# Interface edits in a nanobody designed against a PepSY domain-containing protein

The target was a PepSY domain-containing protein from a Chloroflexota bacterium.

Target sequence: MISRERAIEIARAEIENQGVMSLEGRDTVAEVDGDELHVYFPISDSKNRGGEPHVRISLAGGEVTDVRYTQ

Starting nanobody, numbered sequentially along the chain: QVQLQESGGGLVQPGGSLRLSCAASGDIINIDAMGWYRQAPGHQRELVAVKSSDGTTTYTESVKGRFTISRDNARKMVYLQMNSLKPEDTAVYYCNALIDRLRGGREITVEYWGQGTQVTVSS

A model of the two together, with the target as the first chain:
Amino acid sequence: MISRERAIEIARAEIENQGVMSLEGRDTVAEVDGDELHVYFPISDSKNRGGEPHVRISLAGGEVTDVRYTQ
Amino acid sequence: QVQLQESGGGLVQPGGSLRLSCAASGDIINIDAMGWYRQAPGHQRELVAVKSSDGTTTYTESVKGRFTISRDNARKMVYLQMNSLKPEDTAVYYCNALIDRLRGGREITVEYWGQGTQVTVSS
């Protein structure tokens, strides 16, 4: 099992590595969903528009199992 | 909702000491991790030290042996004792926390940042 802190680090690194969307100006929120951590990065400033990154990470081994960019 | 408030920054001579404090307040179930990052002009923000709720402690290599992080869980405080300060420690220091809270009846974890406090090490 990996910690939520470590899983969030993995999630951030994945979004930065993909380079689709910047994490600048975004909050970090995480929610446990079964054996996974669902990490997402909503825009901090309510005046901004756009999608947000979502990552799912296995808490057993730290594997990234899903990456999506929503709105 | 949740706020982090830093204190203890300032100007100090090389070899001197400072103690930073940060208080978390608001609607908090648990604090998974609290710690410190720093950012010097022209550099990316970097981890300095973090202490998790299970007692696990991590330091960036350049501060090991000189800096000590501690937490007071009852008061929701984190501290950074900075000894043997060097000019390269000059930066804005940010309190950072991973905090569990309720949203719509479910538990979520949210990352919070303080405003930053300036530490300047100069003769």

All structures and outcomes below reflect a computational prediction of the interface, and none was measured in a laboratory.

## CDR1, CDR2 and CDR3 around target R4, E5 and E31

In step 1, the CDR1 edit A33V lowered predicted affinity relative to the starting design, which remained the template (the best design so far). The binder's A33 had only grazed E5, a helical residue of the target. Valine added two methyl groups there, but the variant could not be placed on the target with confidence, so no new contacts were available to explain the loss.

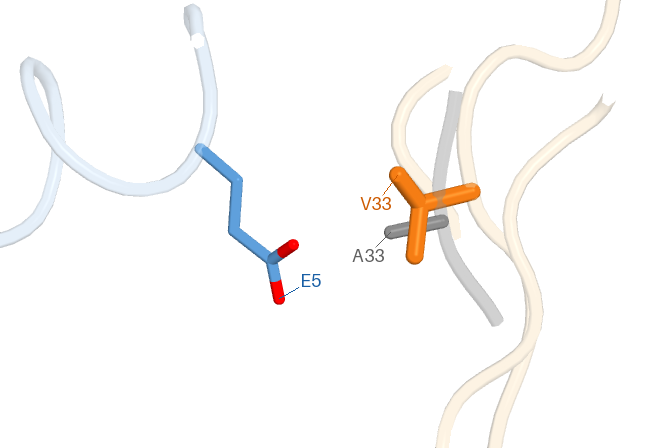
Binder edit A33V beside target E5, with the old side chain in gray, the new one in orange and the target in blue. Here and below, any dashes link polar atoms that lie close in one sampled model; the text follows the consensus of the predictions, so the two can differ.

Step 2 tried A33P, and the modelled interface deteriorated. The marginal contact of alanine with target E5 gave way to an uncertain binding geometry. Proline removes a backbone NH and restricts the chain, which may have distorted the end of CDR1.

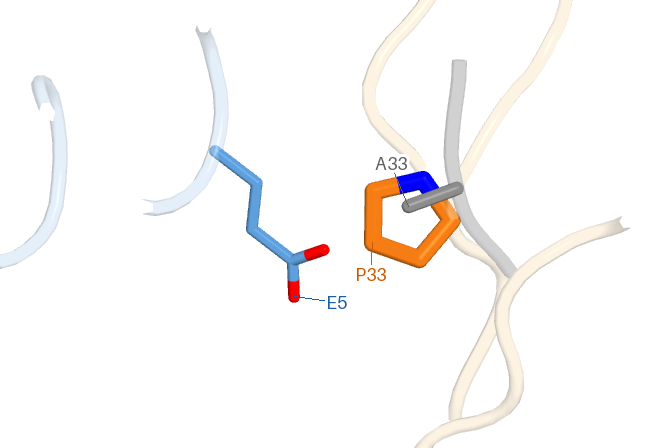
Binder edit A33P, shown with target E5.

Step 3 combined A33H with the CDR3 edit R106Y, and predicted affinity fell sharply. Histidine put a ring where alanine had just reached target E5, while tyrosine removed the positive charge with which binder R106 had formed a salt bridge to target E31. No reliable complex emerged, and the effects of the two edits could not be separated.

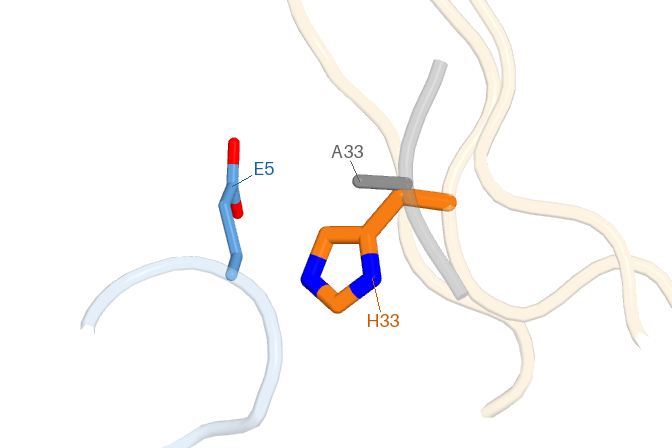
Binder edit A33H next to target E5.

The step 4 variant, carrying V50E in CDR2 and T109V in CDR3, was expected to be a weaker binder. Binder V50 had lain at the edge of contact with target E5, so a glutamate there may have met charge repulsion. Binder T109 had hydrogen-bonded to target R4 and paired backbone to backbone with target A30. Valine keeps the branched shape of threonine but lacks its hydroxyl. Either edit could have been responsible, and the variant's placement was too uncertain to show which.

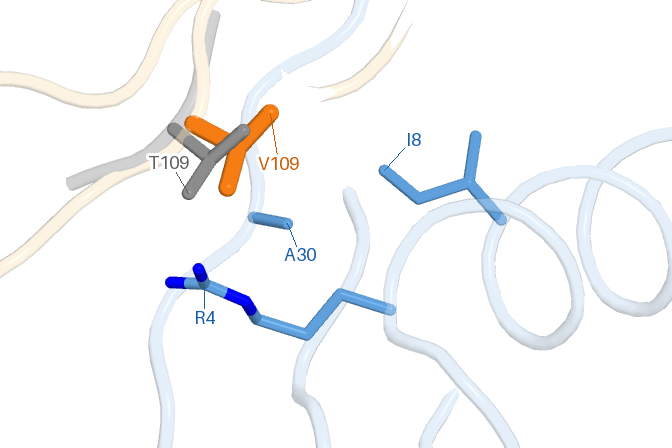
Binder edit T109V with target R4, I8 and A30.

With the CDR2 edit S52N in step 5, predicted affinity rose, and the variant became the template. Serine had hydrogen-bonded to target E5, whereas asparagine only brushed target S3 and E5. Packing appeared elsewhere, however: binder D32 settled against target R4, and binder V50 against target E5. The benefit may therefore have come from a small adjustment of the neighbouring residues that outweighed the lost hydrogen bond.

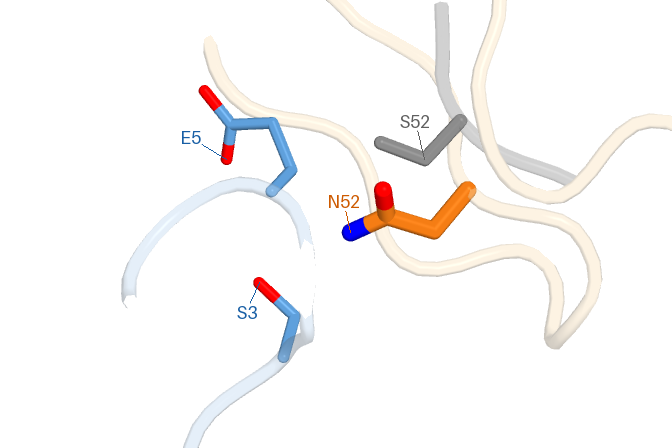
Binder edit S52N with target S3 and E5.

Step 6 repeated A33V on the template carrying N52, and the modelled interface deteriorated markedly. Binder A33 had by then come to rest against target E5, and the valine variant gave no dependable arrangement of the two proteins. With these particular neighbours, there may have been little room for a branched side chain.

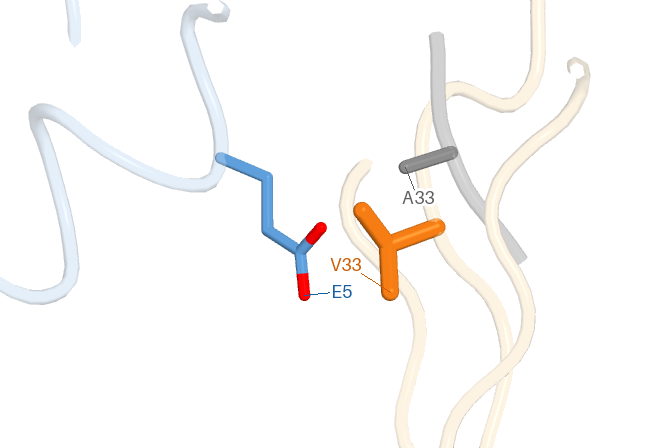
Binder edit A33V and target E5.

## CDR3 along the target strand, with edits in CDR1 and CDR2

In step 7, V110I reduced predicted affinity. Both the original valine and the isoleucine lay against V29 on the target strand, so the contacts did not explain the difference. The extra carbon brought no new partner, and V110 was retained.

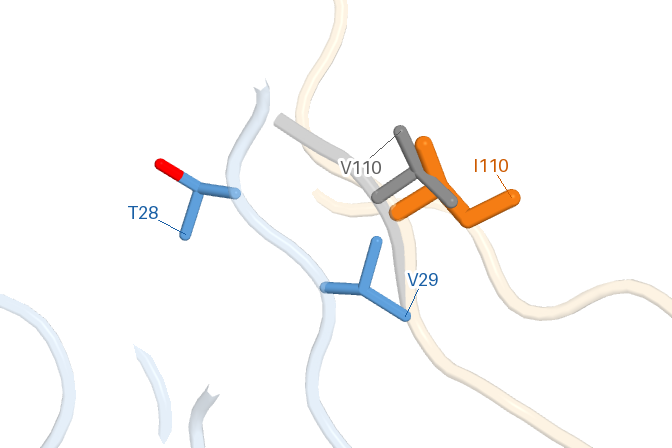
Binder edit V110I beside target T28 and V29.

Step 8 shortened the same side chain with V110A, giving what was expected to be a much weaker binder. Alanine lacked the branches that had met target V29, and the complex was no longer predicted with confidence. Together with step 7, this suggested that valine was close to the preferred size, with truncation costing more than extension.

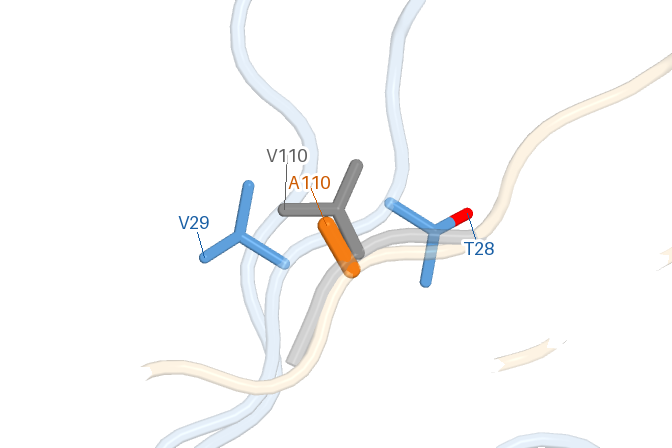
Binder edit V110A beside target T28 and V29.

Predicted affinity dropped steeply with T109Q in step 9. Threonine had hydrogen-bonded to target R4 while making both a backbone hydrogen bond and a packing contact with target A30. The glutamine variant could not be positioned reliably. Threonine is short, polar and β-branched, a combination that suits an extended strand, and the longer, more flexible glutamine may have supported that pairing less well.

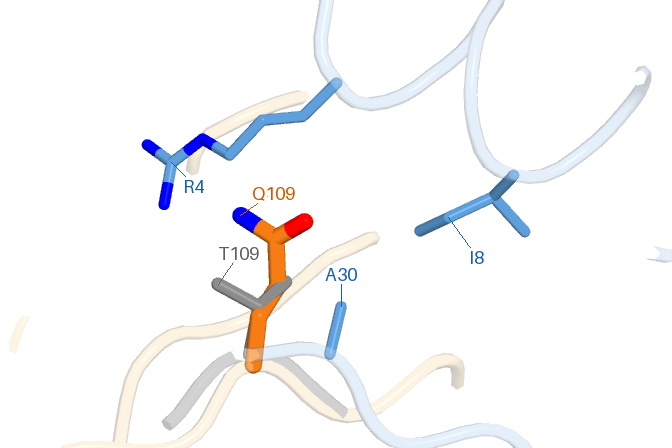
Binder edit T109Q, laid onto the earlier design's pose, with target R4, I8 and A30.

Step 10 paired V50R with R106S, and the modelled interface deteriorated severely. Binder V50 had been in contact with target E5, and binder R106 had formed the salt bridge to target E31. An arginine near a glutamate can be favourable, but no trustworthy geometry showed such a pair here. Crowding at position 50, loss of charge at position 106, or both could have accounted for the result.

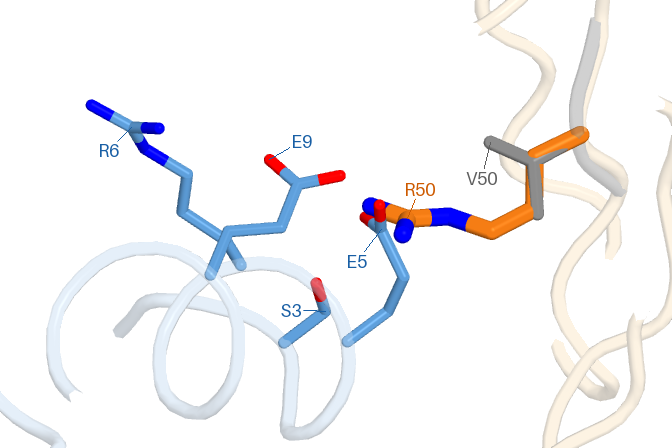
Binder edit V50R, superimposed on the earlier design's pose, with target S3, E5, R6 and E9.

In step 11, R106A alone caused a large fall in predicted affinity. Alanine could neither reach target E31 nor complement its charge, and the binding mode became uncertain. This single edit isolated the importance of binder R106, most plausibly through its salt bridge, and suggested that its removal had also contributed in steps 3 and 10.

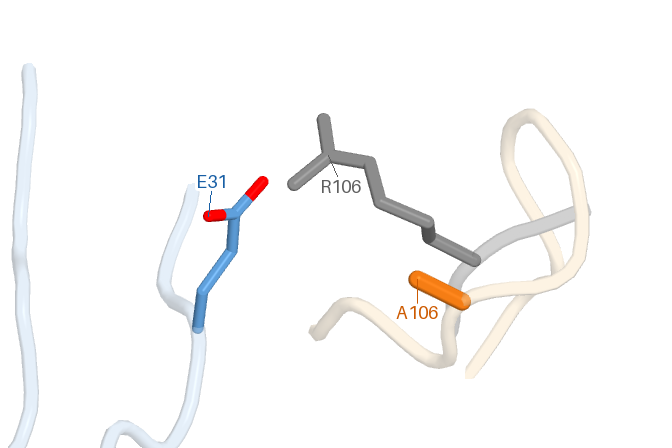
Binder edit R106A opposite target E31.

Step 12 introduced A33T and E111T, and the variant was expected to bind far more weakly. Binder A33 had rested on target E5. Binder E111 had formed a salt bridge with target R12 and engaged target T28 through backbone pairing, a further hydrogen bond and packing. A short, neutral threonine was unlikely to link the target's helix and strand in the same way. However, the variant had no well-defined placement, and the edit at position 33 may have shared the responsibility.

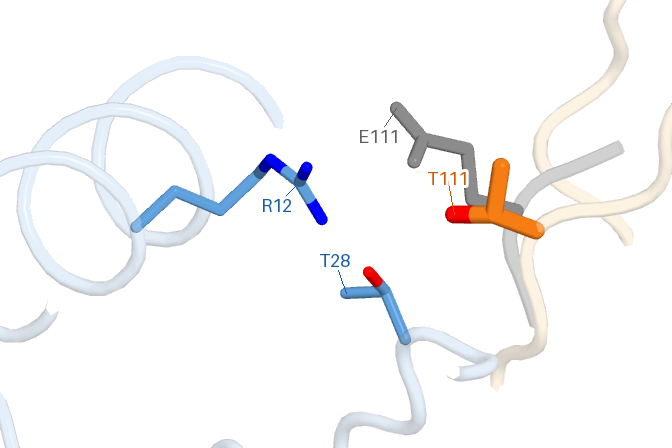
Binder edit E111T with target R12 and T28.

## Binder positions facing target S3 to E5 and V29

After N52F in step 13, predicted affinity was much lower. Asparagine had made only glancing contact with target S3 and E5, and the phenylalanine variant yielded no credible complex. Because serine and asparagine had both been accommodated, a large aromatic ring was probably too bulky or too nonpolar for the start of the target helix.

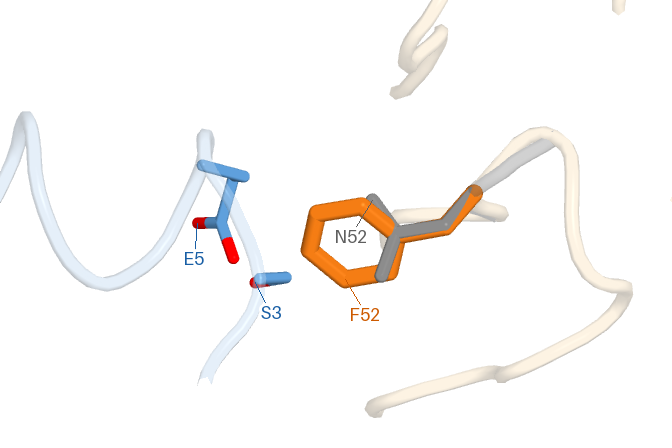
Binder edit N52F, overlaid on the earlier design's pose, with target S3 and E5.

Step 14 combined D32L in CDR1 with T56S in CDR2, and the modelled interface improved, so both edits entered the template. Aspartate had packed against target R4 and formed a salt bridge with it. Leucine gave up that charge pair but lay against both R4 and E5 of the target, whose side chains offer nonpolar carbon below their charged tips. Binder V50 lost its packing with target E5, as did binder V110 with target V29. Neither residue at binder position 56 touched the target consistently, which made D32L the likelier contributor, although it was not tested alone.

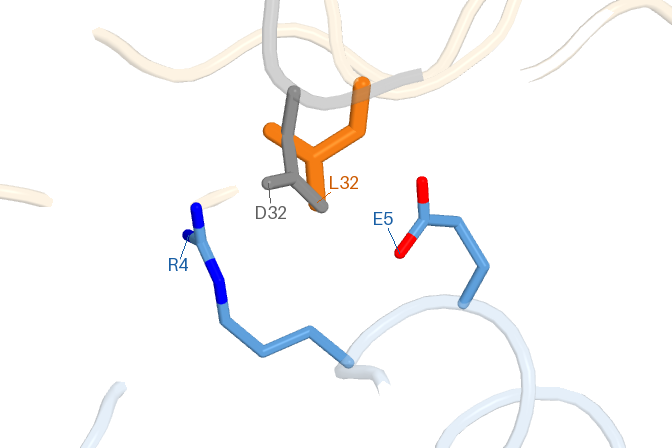
Binder edit D32L with target R4 and E5.

In step 15, the reversion L32D was made together with V110Q, and predicted affinity fell substantially. In place of leucine's packing against target R4 and E5, the restored aspartate scarcely reached R4 and did not recover its salt bridge. Binder Q110 lay against target V29, whereas valine in this template had only skimmed target T28 and V29. Lost packing in CDR1 and a polar amide beside a nonpolar side chain were both possible causes.

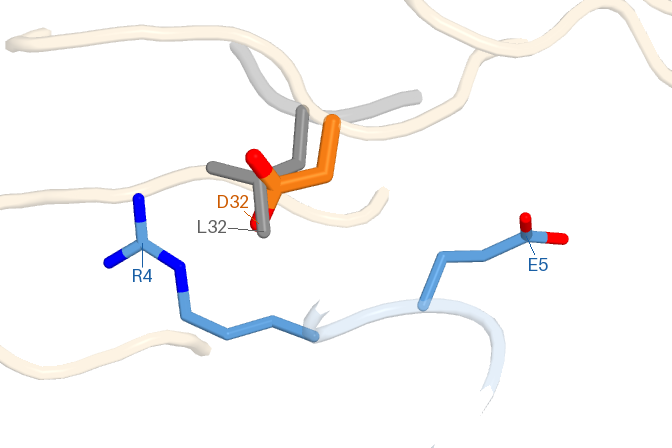
Binder edit L32D with target R4 and E5.

Step 16 returned to A33V, and the variant was expected to be a much stronger binder, becoming the template. Alanine had made only slight contact with target E5, while valine packed against it. Binder S53 gained a backbone hydrogen bond to the same glutamate, and binder L32 ceased to pack there. The identical edit had lowered predicted affinity in steps 1 and 6, and the template of step 6 differed from the one edited here only by D32L and T56S. One plausible reading was that the adjacent leucine had changed how CDR1 sat on the helix, allowing valine to fit.

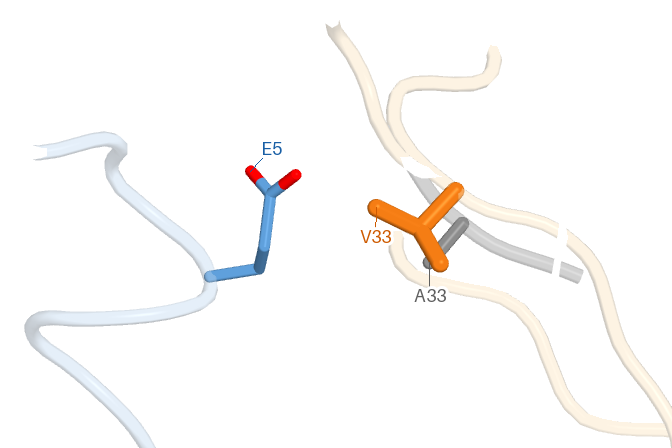
Binder edit A33V alongside target E5.

## The interface as a whole

The best design was that of step 16, which carried D32L, A33V, S52N and T56S. Its interface was modelled with confidence, and its predicted affinity was far above that of the starting nanobody.

Final sequence: QVQLQESGGGLVQPGGSLRLSCAASGDIINILVMGWYRQAPGHQRELVAVKNSDGSTTYTESVKGRFTISRDNARKMVYLQMNSLKPEDTAVYYCNALIDRLRGGREITVEYWGQGTQVTVSS

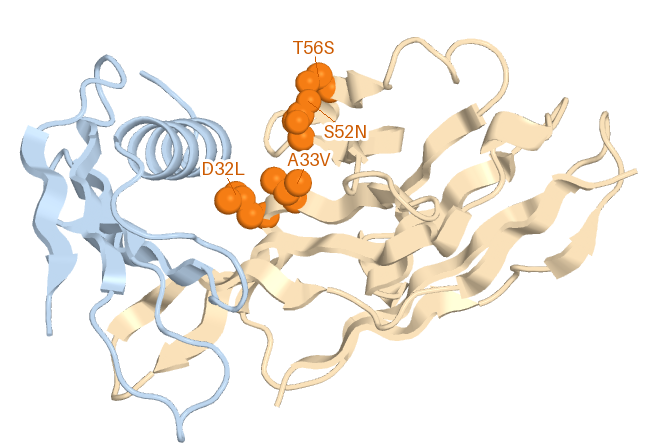
The whole final complex, with the target in pale blue, the binder in pale orange and the side chains that differ from the start as orange spheres.

The predictions favoured a CDR3 that paired with the target strand and complemented the surrounding charges. Binder T109 and E111 made backbone hydrogen bonds to target A30 and T28, respectively, and T109 also hydrogen-bonded to target R4. Binder D100, R106 and E111 formed salt bridges with target R4, E31 and R12, in that order, while binder R103 hydrogen-bonded to target Y40. Aliphatic side chains supplied the packing: binder L98 against target E5 and I8, binder I108 against target V29 and E31, and binder V110 against target V29. Single edits supported keeping arginine at 106, threonine at 109 and valine at 110. Position 111 was changed only in a pair, and positions 98, 100, 103 and 108 were never varied.

At the start of the target helix, the predictions favoured binder L32 against target R4 and binder V33 against target E5, with binder S53 hydrogen-bonding to that glutamate and a compact polar asparagine at binder position 52. Valine at 33 was favoured only once L32 and S56 were present, so an edit rejected on one template merited retesting after its surroundings changed. The predictions argued against proline at 33, phenylalanine at 52, glutamine at 109, a larger or smaller side chain at 110, and loss of the positive charge at 106.